# Mutating a nanobody against an EfeO-type cupredoxin-like domain

An arginine sat on a strand of the target, an EfeO-type cupredoxin-like domain-containing protein, among aromatic and aliphatic neighbours. Arginine offers a partner both a hydrocarbon stem to pack against and a charged tip that donates hydrogen bonds. Around it, loops completed the site facing the nanobody.

Target sequence: MIQKMLWIALAAIALLAGNALAQNSGTVTIALAARNSAFDRETITVPAGARVIIHFENRDRIPHNVSVYENGRAVKVIYYGRIINGLQDVQYEFTAPAQPGTHFFRCDLHPRGMIGDFVVE

Starting nanobody: QVQLQESGGGLEQPGGSLRLSCATSGVNLNDYQMGWYRQAPGKQRELVATFVVFGNIYYADFVEGRFTISRDNAKNTVYLQMNGLRPEDTAVYYCHAESKFLDDDDDGDYWGQGTQVTVSS

Predicted starting complex, target first:
């Protein structure tokens, strides 16, 4: 008499392949200042789709702002920052474009003299 | 070529009103950031009011709701309605046009010759 006992030991081997999909653009905070009708940086770089916070400090006695445009034609706005008076600061907040690209930021009151690149990567 | 000519200045009593006009030629007003500046004797020129993007308007704090900037595209004219005039509003008022585009061939920065506003004390 042969009786076979089937032992099924299922060792659940949880292979946790560390598929690190660590893909959060997250929040990026940019410090930007204006003095002598010039920004203190020429380029702002942010991840695509990031939540962008620009802490803008106006060190001049005249009003300034920061706005972000698709390009230098200033036809399509990405973000309009409200104008602040001299010797004030503000936090601007917006979502960066979802696709990488080189865009443009400026003071709308000095559109030819206060400009820079807004790079999304 | 853009040309700007102001009119409507004059002598007024405190609490009175004036309407300044800026006649423009050679321009589509939608392509320019139009605004008003003023300069009192011995002082720096200062921004009074300007159109900015998205139909927004900036007013300097000293305006205190007394002035209104407007435009009539059919007449190619920009206005500054000035109510509740005060002696400290005495200045030469300048119309200003700034191109919304960065174009190497267009300076994009135009001033009228100014119109005198005098408010008696």
């Amino acid at each position: 008499m042969i009786q076979k006992m089937l032992w099924i030991a299922l060792a659940a081997i949880a292979l946790l392949a560390g598929n690190a999909l660590a893909q959060n653009s997250g929040t990026v905070t940019i410090a930007l200042a204006a003095r002598n009708s010039a920004f203190d940086r020429e380029t702002i770089t942010v991840p695509a789709g990031a939540r962008v916070i620009i802490h803008f400090e106006n060190r001049d006695r005249i009003p300034h702002n920061v706005s972000v445009y698709e390009n230098g034609r200033a036809v399509k706005v990405i973000y309009y920052g409200r104008i602040i008076n001299g010797l004030q600061d503000v936090q601007y907040e917006f979502t960066a474009p979802a696709q990488p690209g080189t865009h443009f930021f400026r003071c709308d009151l000095h559109p030819r003299g206060m400009i820079g690149d807004f790079v999304v990567e | 070529q853009v040309q700007l000519q102001e009119s409507g200045g004059g002598l007024e009593q405190p609490g009175g009103s004036l309407r300044l006009s800026c006649a423009t030629s050679g321009v589509n007003l939608n392509d320019y950031q139009m605004g008003w500046y003023r300069q009192a004797p011995g002082k720096q020129r200062e921004l009074v009011a300007t159109f900015v993007v998205f139909g927004n308007i900036y007013y300097a704090d000293f305006v205190e709701g007394r002035f209104t900037i407007s435009r009539d595209n059919a007449k190619n004219t920009v206005y500054l309605q000035m109510n509740g005039l005060r002696p400290e509003d005495t200045a030469v008022y300048y119309c200003h046009a700034e191109s919304k585009f960065l174009d190497d061939d267009d300076d994009g920065d135009y001033w009228g010759q100014g119109t005198q506003v005098t408010v008696s004390s």

All structures and outcomes were computed rather than measured, so every statement about binding is a prediction from a modelled interface.

Each trial mutated the parent, meaning the best design so far. Residues are numbered sequentially along each chain, without an antibody scheme, and CDR1 to CDR3 are the nanobody's variable loops.

## Trial 1: L102M+D106N

In CDR3, Leu102 packed against the target's Phe104, Arg112 and Ile115 and shared a backbone hydrogen bond with Gly72. The binder's Asp106 only grazed target Arg112.

The modelled interface improved greatly, and the double mutant became the parent. Met102 kept the hydrogen bond and packed against target Gly72, Phe104, Arg106 and Ile115, while Asn106 made no lasting contact. Flexible, unbranched methionine may have fitted this patch better than leucine, but neither mutation was tested alone.

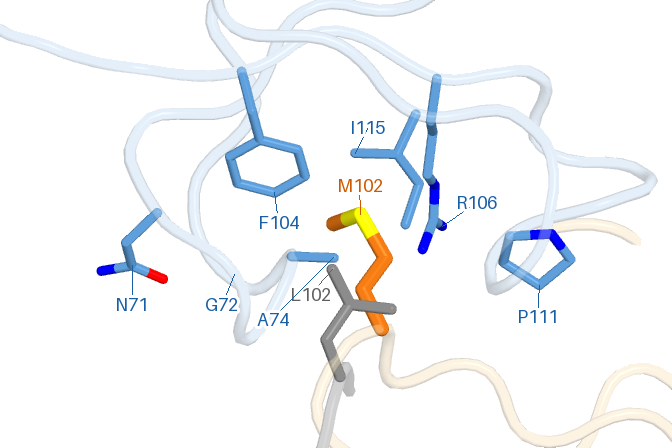
L102M, with the old side chain gray, the new one orange and target residues, including Gly72, Phe104, Arg106 and Ile115, blue. Dashes in these pictures mark polar contacts in a single prediction; the discussion ignores those that don't recur across predictions.

## Trial 2: Y58K+K100W

Tyr58 in CDR2 lay against the target's Pro63 and Ile83 and hydrogen-bonded to Asn85. Lys100 in CDR3 bonded to target Arg106 through its backbone.

The modelled interface deteriorated sharply. No reliable pose emerged, so new contacts could not be read. Losing the tyrosine ring, adding a bulky tryptophan, or both could have been responsible.

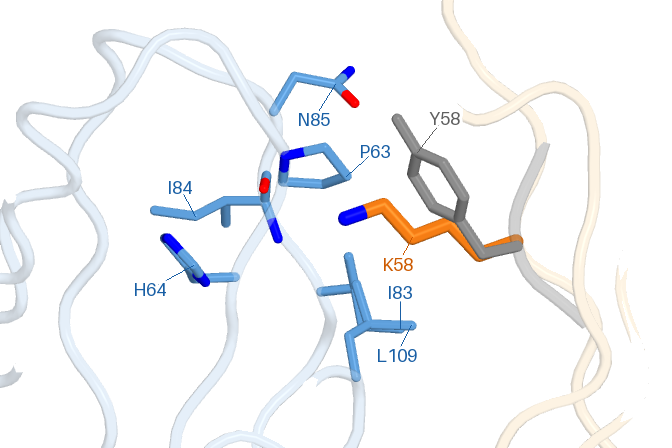
Y58K laid onto the parent's pose, near target Pro63, Ile83 and Asn85.

## Trial 3: F101D

Phe101 in CDR3 rested on the target's Arg73. With aspartate in its place, the modelled interface deteriorated badly.

Asp101 did form a salt bridge with that arginine. An exposed ion pair competes with water, however, and it probably could not repay the loss of the ring's broad packing surface.

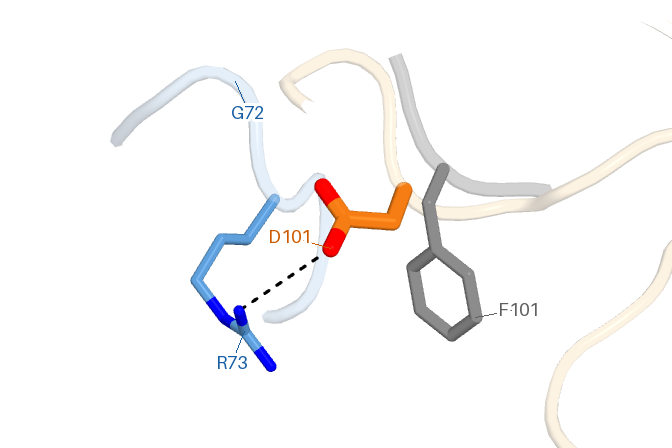
F101D beside target Gly72 and Arg73.

## Trial 4: V53H

In the parent, Val53 of CDR2 packed against target Tyr80. The modelled interface deteriorated with histidine there.

His53 instead touched the target's Tyr69 and Ala74, hydrogen-bonding to the latter's backbone, and the binder's Asn56 also lost contact with Tyr80. The larger, polar ring seems to have shifted CDR2 off that tyrosine.

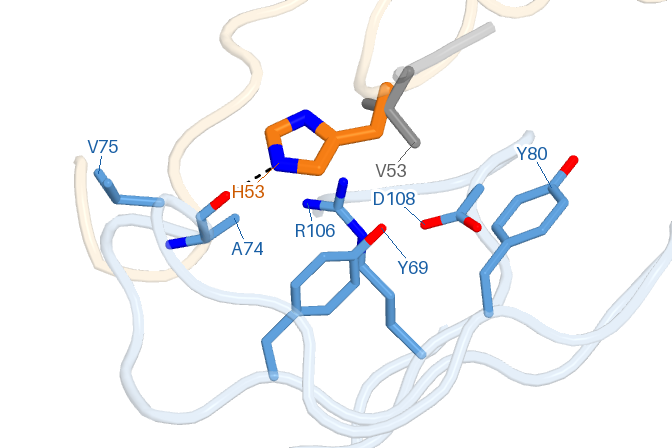
V53H among target Tyr69, Ala74 and Tyr80.

## Trial 5: D105E

Asp105 in CDR3 had no regular partner on the target. Lengthening it to glutamate left the modelled interface essentially unchanged, and the parent stayed.

Glu105 found no partner either. The same charge at a position that probably faced solvent gave the target little to distinguish.

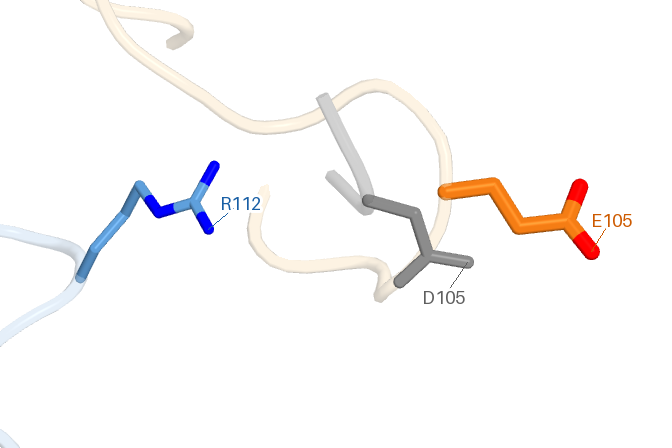
D105E with target Arg112.

## Trial 6: E98S+S99N

Glu98 in CDR3 packed against target Pro111, which the neighbouring Ser99 only brushed. A large deterioration of the modelled interface followed the paired mutations.

Ser98 scarcely reached the proline, and Asn99 had no persistent contact. Glutamate's methylene groups may have supplied packing that serine could not, although a cost from Asn99 could not be excluded.

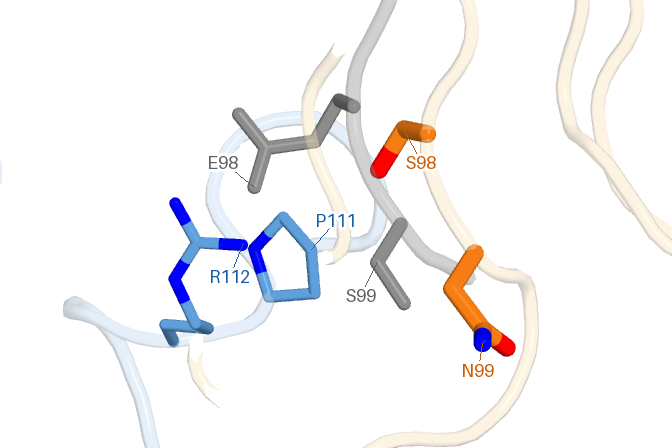
E98S+S99N near target Pro111 and Arg112.

## Trial 7: Y58K+M102D

The binder's Tyr58 engaged target Pro63, Ile83 and Asn85, while its Met102 covered target Gly72, Phe104, Arg106 and Ile115. The modelled interface deteriorated severely.

The variant could not be placed with confidence. Both mutations put a charge against partly nonpolar surface, where shedding water was probably costly, but their effects could not be separated.

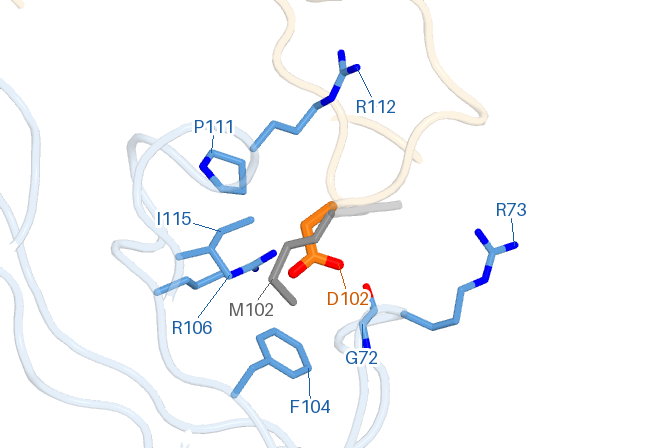
M102D laid onto the parent's pose, near target Phe104, Arg106 and Ile115.

## Trial 8: Y58Q

Here Tyr58, the partner of target Pro63, Ile83 and Asn85, was mutated alone. The modelled interface deteriorated steeply, leaving no trustworthy pose.

Glutamine can form hydrogen bonds but lacks a broad aromatic face. This suggested that the ring's packing mattered, and that its loss could have been enough to explain both Y58K results.

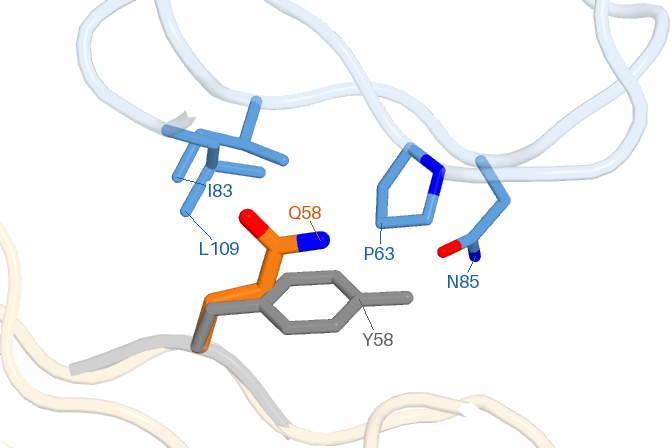
Y58Q laid onto the parent's pose, beside target Pro63, Ile83, Asn85 and Leu109.

## Trial 9: G108R

The binder's Gly108, in CDR3, lightly touched target Arg112. Substituting arginine made the modelled interface deteriorate.

Arg108 held no stable contact. Elsewhere, binder Val53 gained packing with target Tyr69, Phe54 with target Val75, and Glu98 bonded to the backbone of target Arg112. These gains did not explain the result; lost glycine flexibility or repulsion between arginines might.

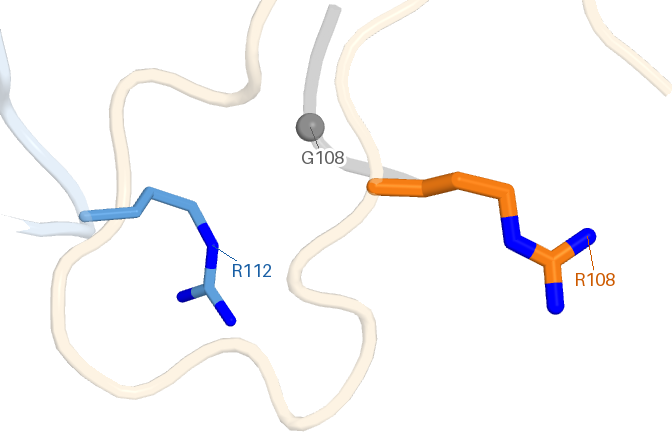
G108R near target Arg112.

## Trial 10: V53Y

Val53, which sat against target Tyr80, now became tyrosine. The modelled interface deteriorated by a wide margin.

Tyr53 packed against target Tyr69, Arg106 and Asp108 and hydrogen-bonded to Arg106. Meanwhile, the binder's Lys100 lost its bond to that arginine. Met102 lost its packing there and its backbone bond to target Gly72, while gaining contact with target Arg112. As with histidine, a large ring apparently won contacts at the expense of existing ones.

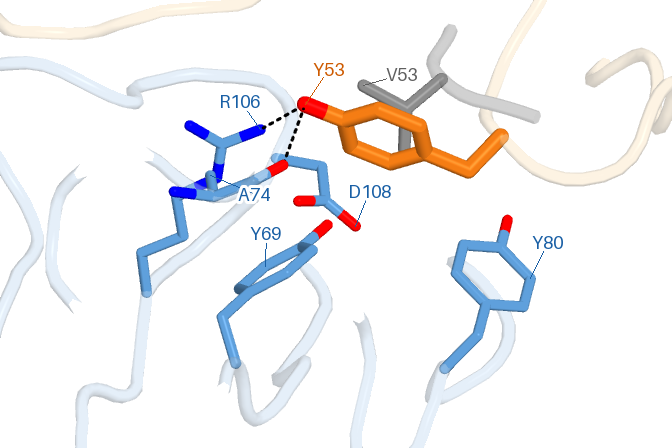
V53Y among target Tyr69, Tyr80, Arg106 and Asp108.

## Trial 11: N56V

Asn56 in CDR2 leaned on target Tyr80. With valine, the modelled interface held about level, and the mutation was not kept.

Val56 preserved that contact, and the binder's Val52 gained one with target Leu109. Asparagine's amide therefore seemed dispensable here.

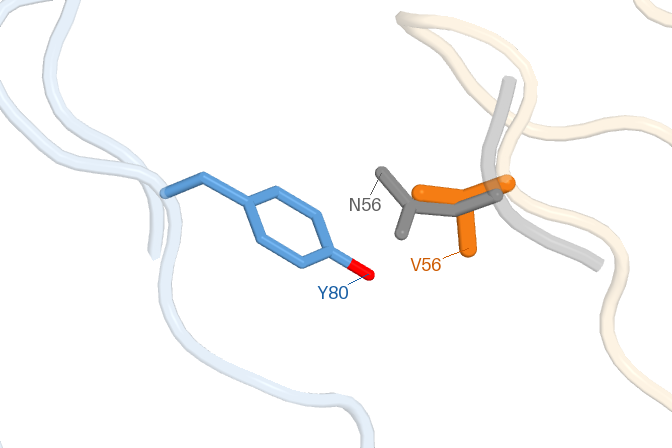
N56V beside target Tyr80.

## Trial 12: M102N

Met102 packed against target Gly72, Phe104, Arg106 and Ile115, with a backbone bond to Gly72. Asparagine improved the modelled interface, giving a new parent.

The backbone of Asn102 paired with that of target Arg73 instead. The residue packed against the target's Arg73, Phe104 and Pro111, and hydrogen-bonded to Arg106 and the Pro111 backbone. A neutral amide can both accept a bond from arginine and donate one to a carbonyl, which probably outweighed the lost nonpolar contact.

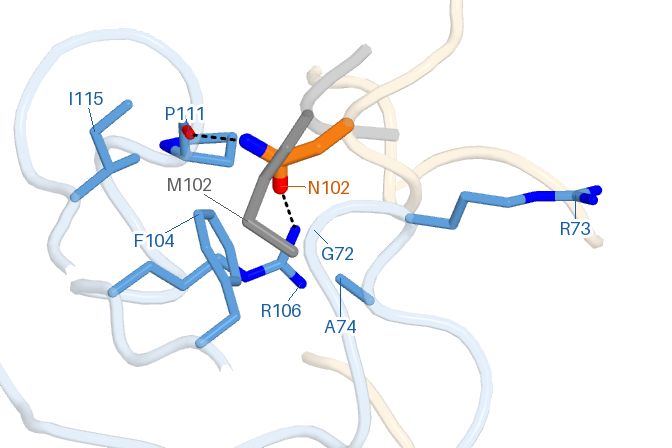
M102N among target Arg73, Phe104, Arg106 and Pro111.

## Trial 13: N56S

Asn56 still rested on target Tyr80 in this parent. When it was shortened to serine, the modelled interface deteriorated.

Ser56 touched the same tyrosine, so the contacts alone offered no explanation. Since valine had been tolerated in the previous parent, serine may simply have covered too little of the ring.

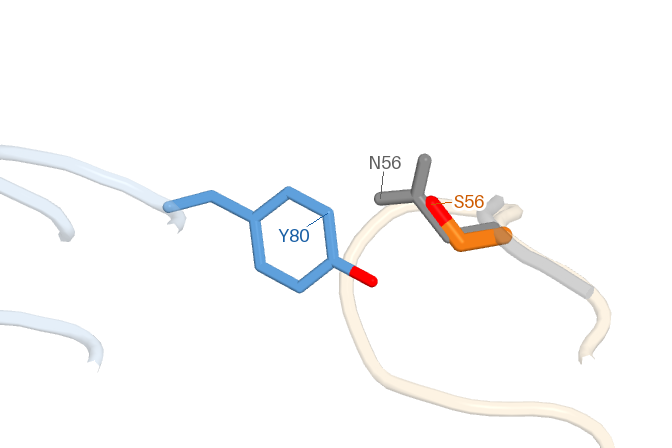
N56S beside target Tyr80.

## Trial 14: S99Y

Ser99 in CDR3 made only glancing contact with target Pro111. The modelled interface improved with tyrosine, and the mutation was carried forward.

Tyr99 also merely skimmed the proline, but the binder's Val53 gained packing against target Asp108. The benefit may have been indirect, perhaps through loop shape, as the tyrosine's own contacts did not account for it.

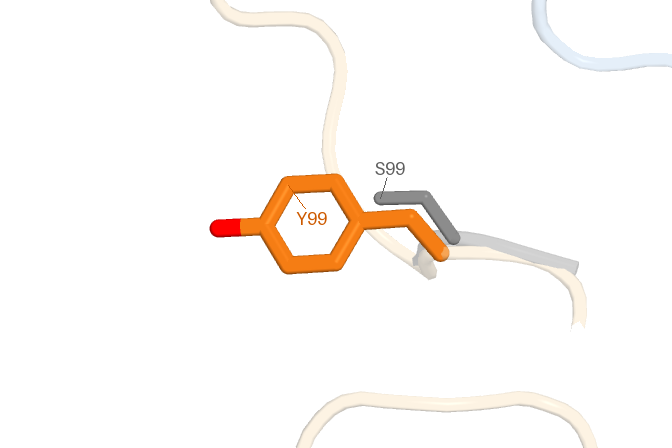
S99Y, with no target residue close enough to be drawn.

## Trial 15: Q33L+N102D

Gln33 in CDR1 hydrogen-bonded to the backbone of target Asp108. Asn102 bonded to target Arg73, Arg106 and Pro111 and packed against Arg73, Ala74 and Phe104. Together, the mutations made the modelled interface deteriorate heavily.

Leu33 traded its bond for packing against target Leu109 and Pro111. Asp102 retained only target Phe104, although the binder's Phe101 picked up target Arg73 and Ala74. Neither new side chain could donate a hydrogen bond, a plausible cost at either position.

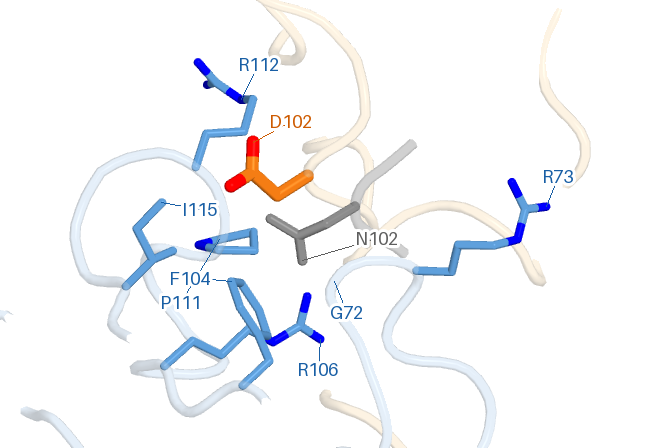
N102D among target Arg73, Phe104, Arg106 and Pro111.

## Trial 16: T50D

Thr50 in CDR2 only just reached target Leu109. On its mutation to aspartate, the modelled interface deteriorated drastically.

No dependable pose remained. Losing so faint a contact hardly explained this; more likely, a charge was poorly tolerated beside the leucine or disturbed the nanobody itself.

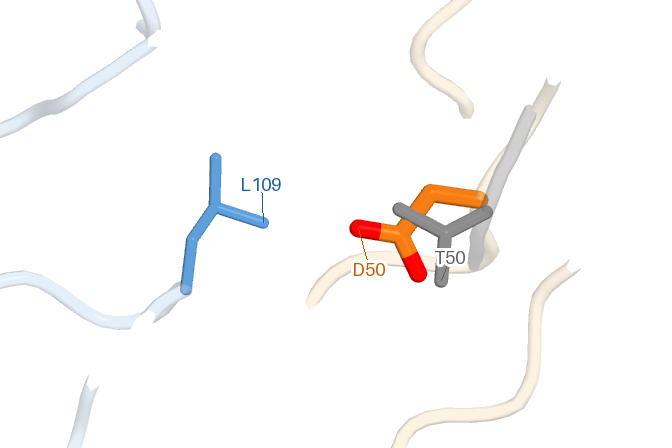
T50D laid onto the parent's pose, near target Leu109.

## The resulting design: S99Y+L102N+D106N

The best design came from trial 14, with position 102 having passed through methionine to asparagine. Its modelled interface was confidently placed and greatly improved over the start.

Final nanobody: QVQLQESGGGLEQPGGSLRLSCATSGVNLNDYQMGWYRQAPGKQRELVATFVVFGNIYYADFVEGRFTISRDNAKNTVYLQMNGLRPEDTAVYYCHAEYKFNDDDNDGDYWGQGTQVTVSS

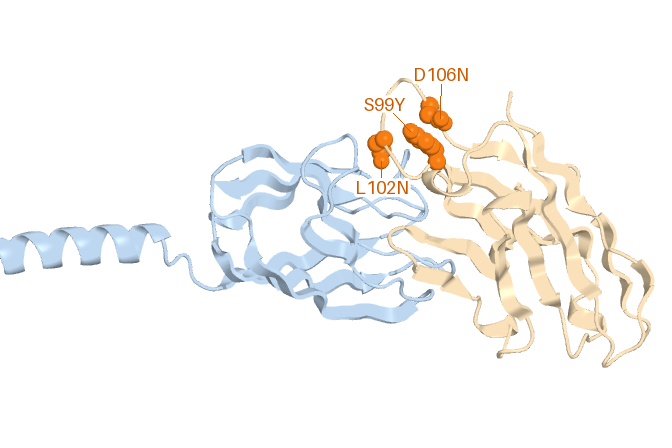
The whole final complex, with the target pale blue, the binder pale orange and the side chains of S99Y+L102N+D106N as orange spheres.

## What this target wants from a binder

In CDR3, the predictions favoured a neutral amide at position 102, able to bond to both target Arg106 and the Pro111 backbone. Around it, the Lys100 backbone also held target Arg106, Glu98 packed against target Pro111, and Phe101 finished against target Val75. Tyrosine was preferred to serine at 99, for unclear reasons, while the contribution of D106N was never isolated.

In CDR2, they favoured tyrosine at 58, facing target Pro63, Ile83 and Asn85. Target Tyr80 was best served by a compact valine at 53 and something larger than serine at 56. The binder's Val52 and Phe54 added packing, and Gln33 and framework Asp61 added hydrogen bonds, though none was mutated alone.

The predictions disfavoured large rings at binder position 53, aspartate at 50 or 101, arginine at 108, and both combinations containing Asp102. A new salt bridge or hydrogen bond was no guarantee of better predicted binding, particularly when it displaced existing packing.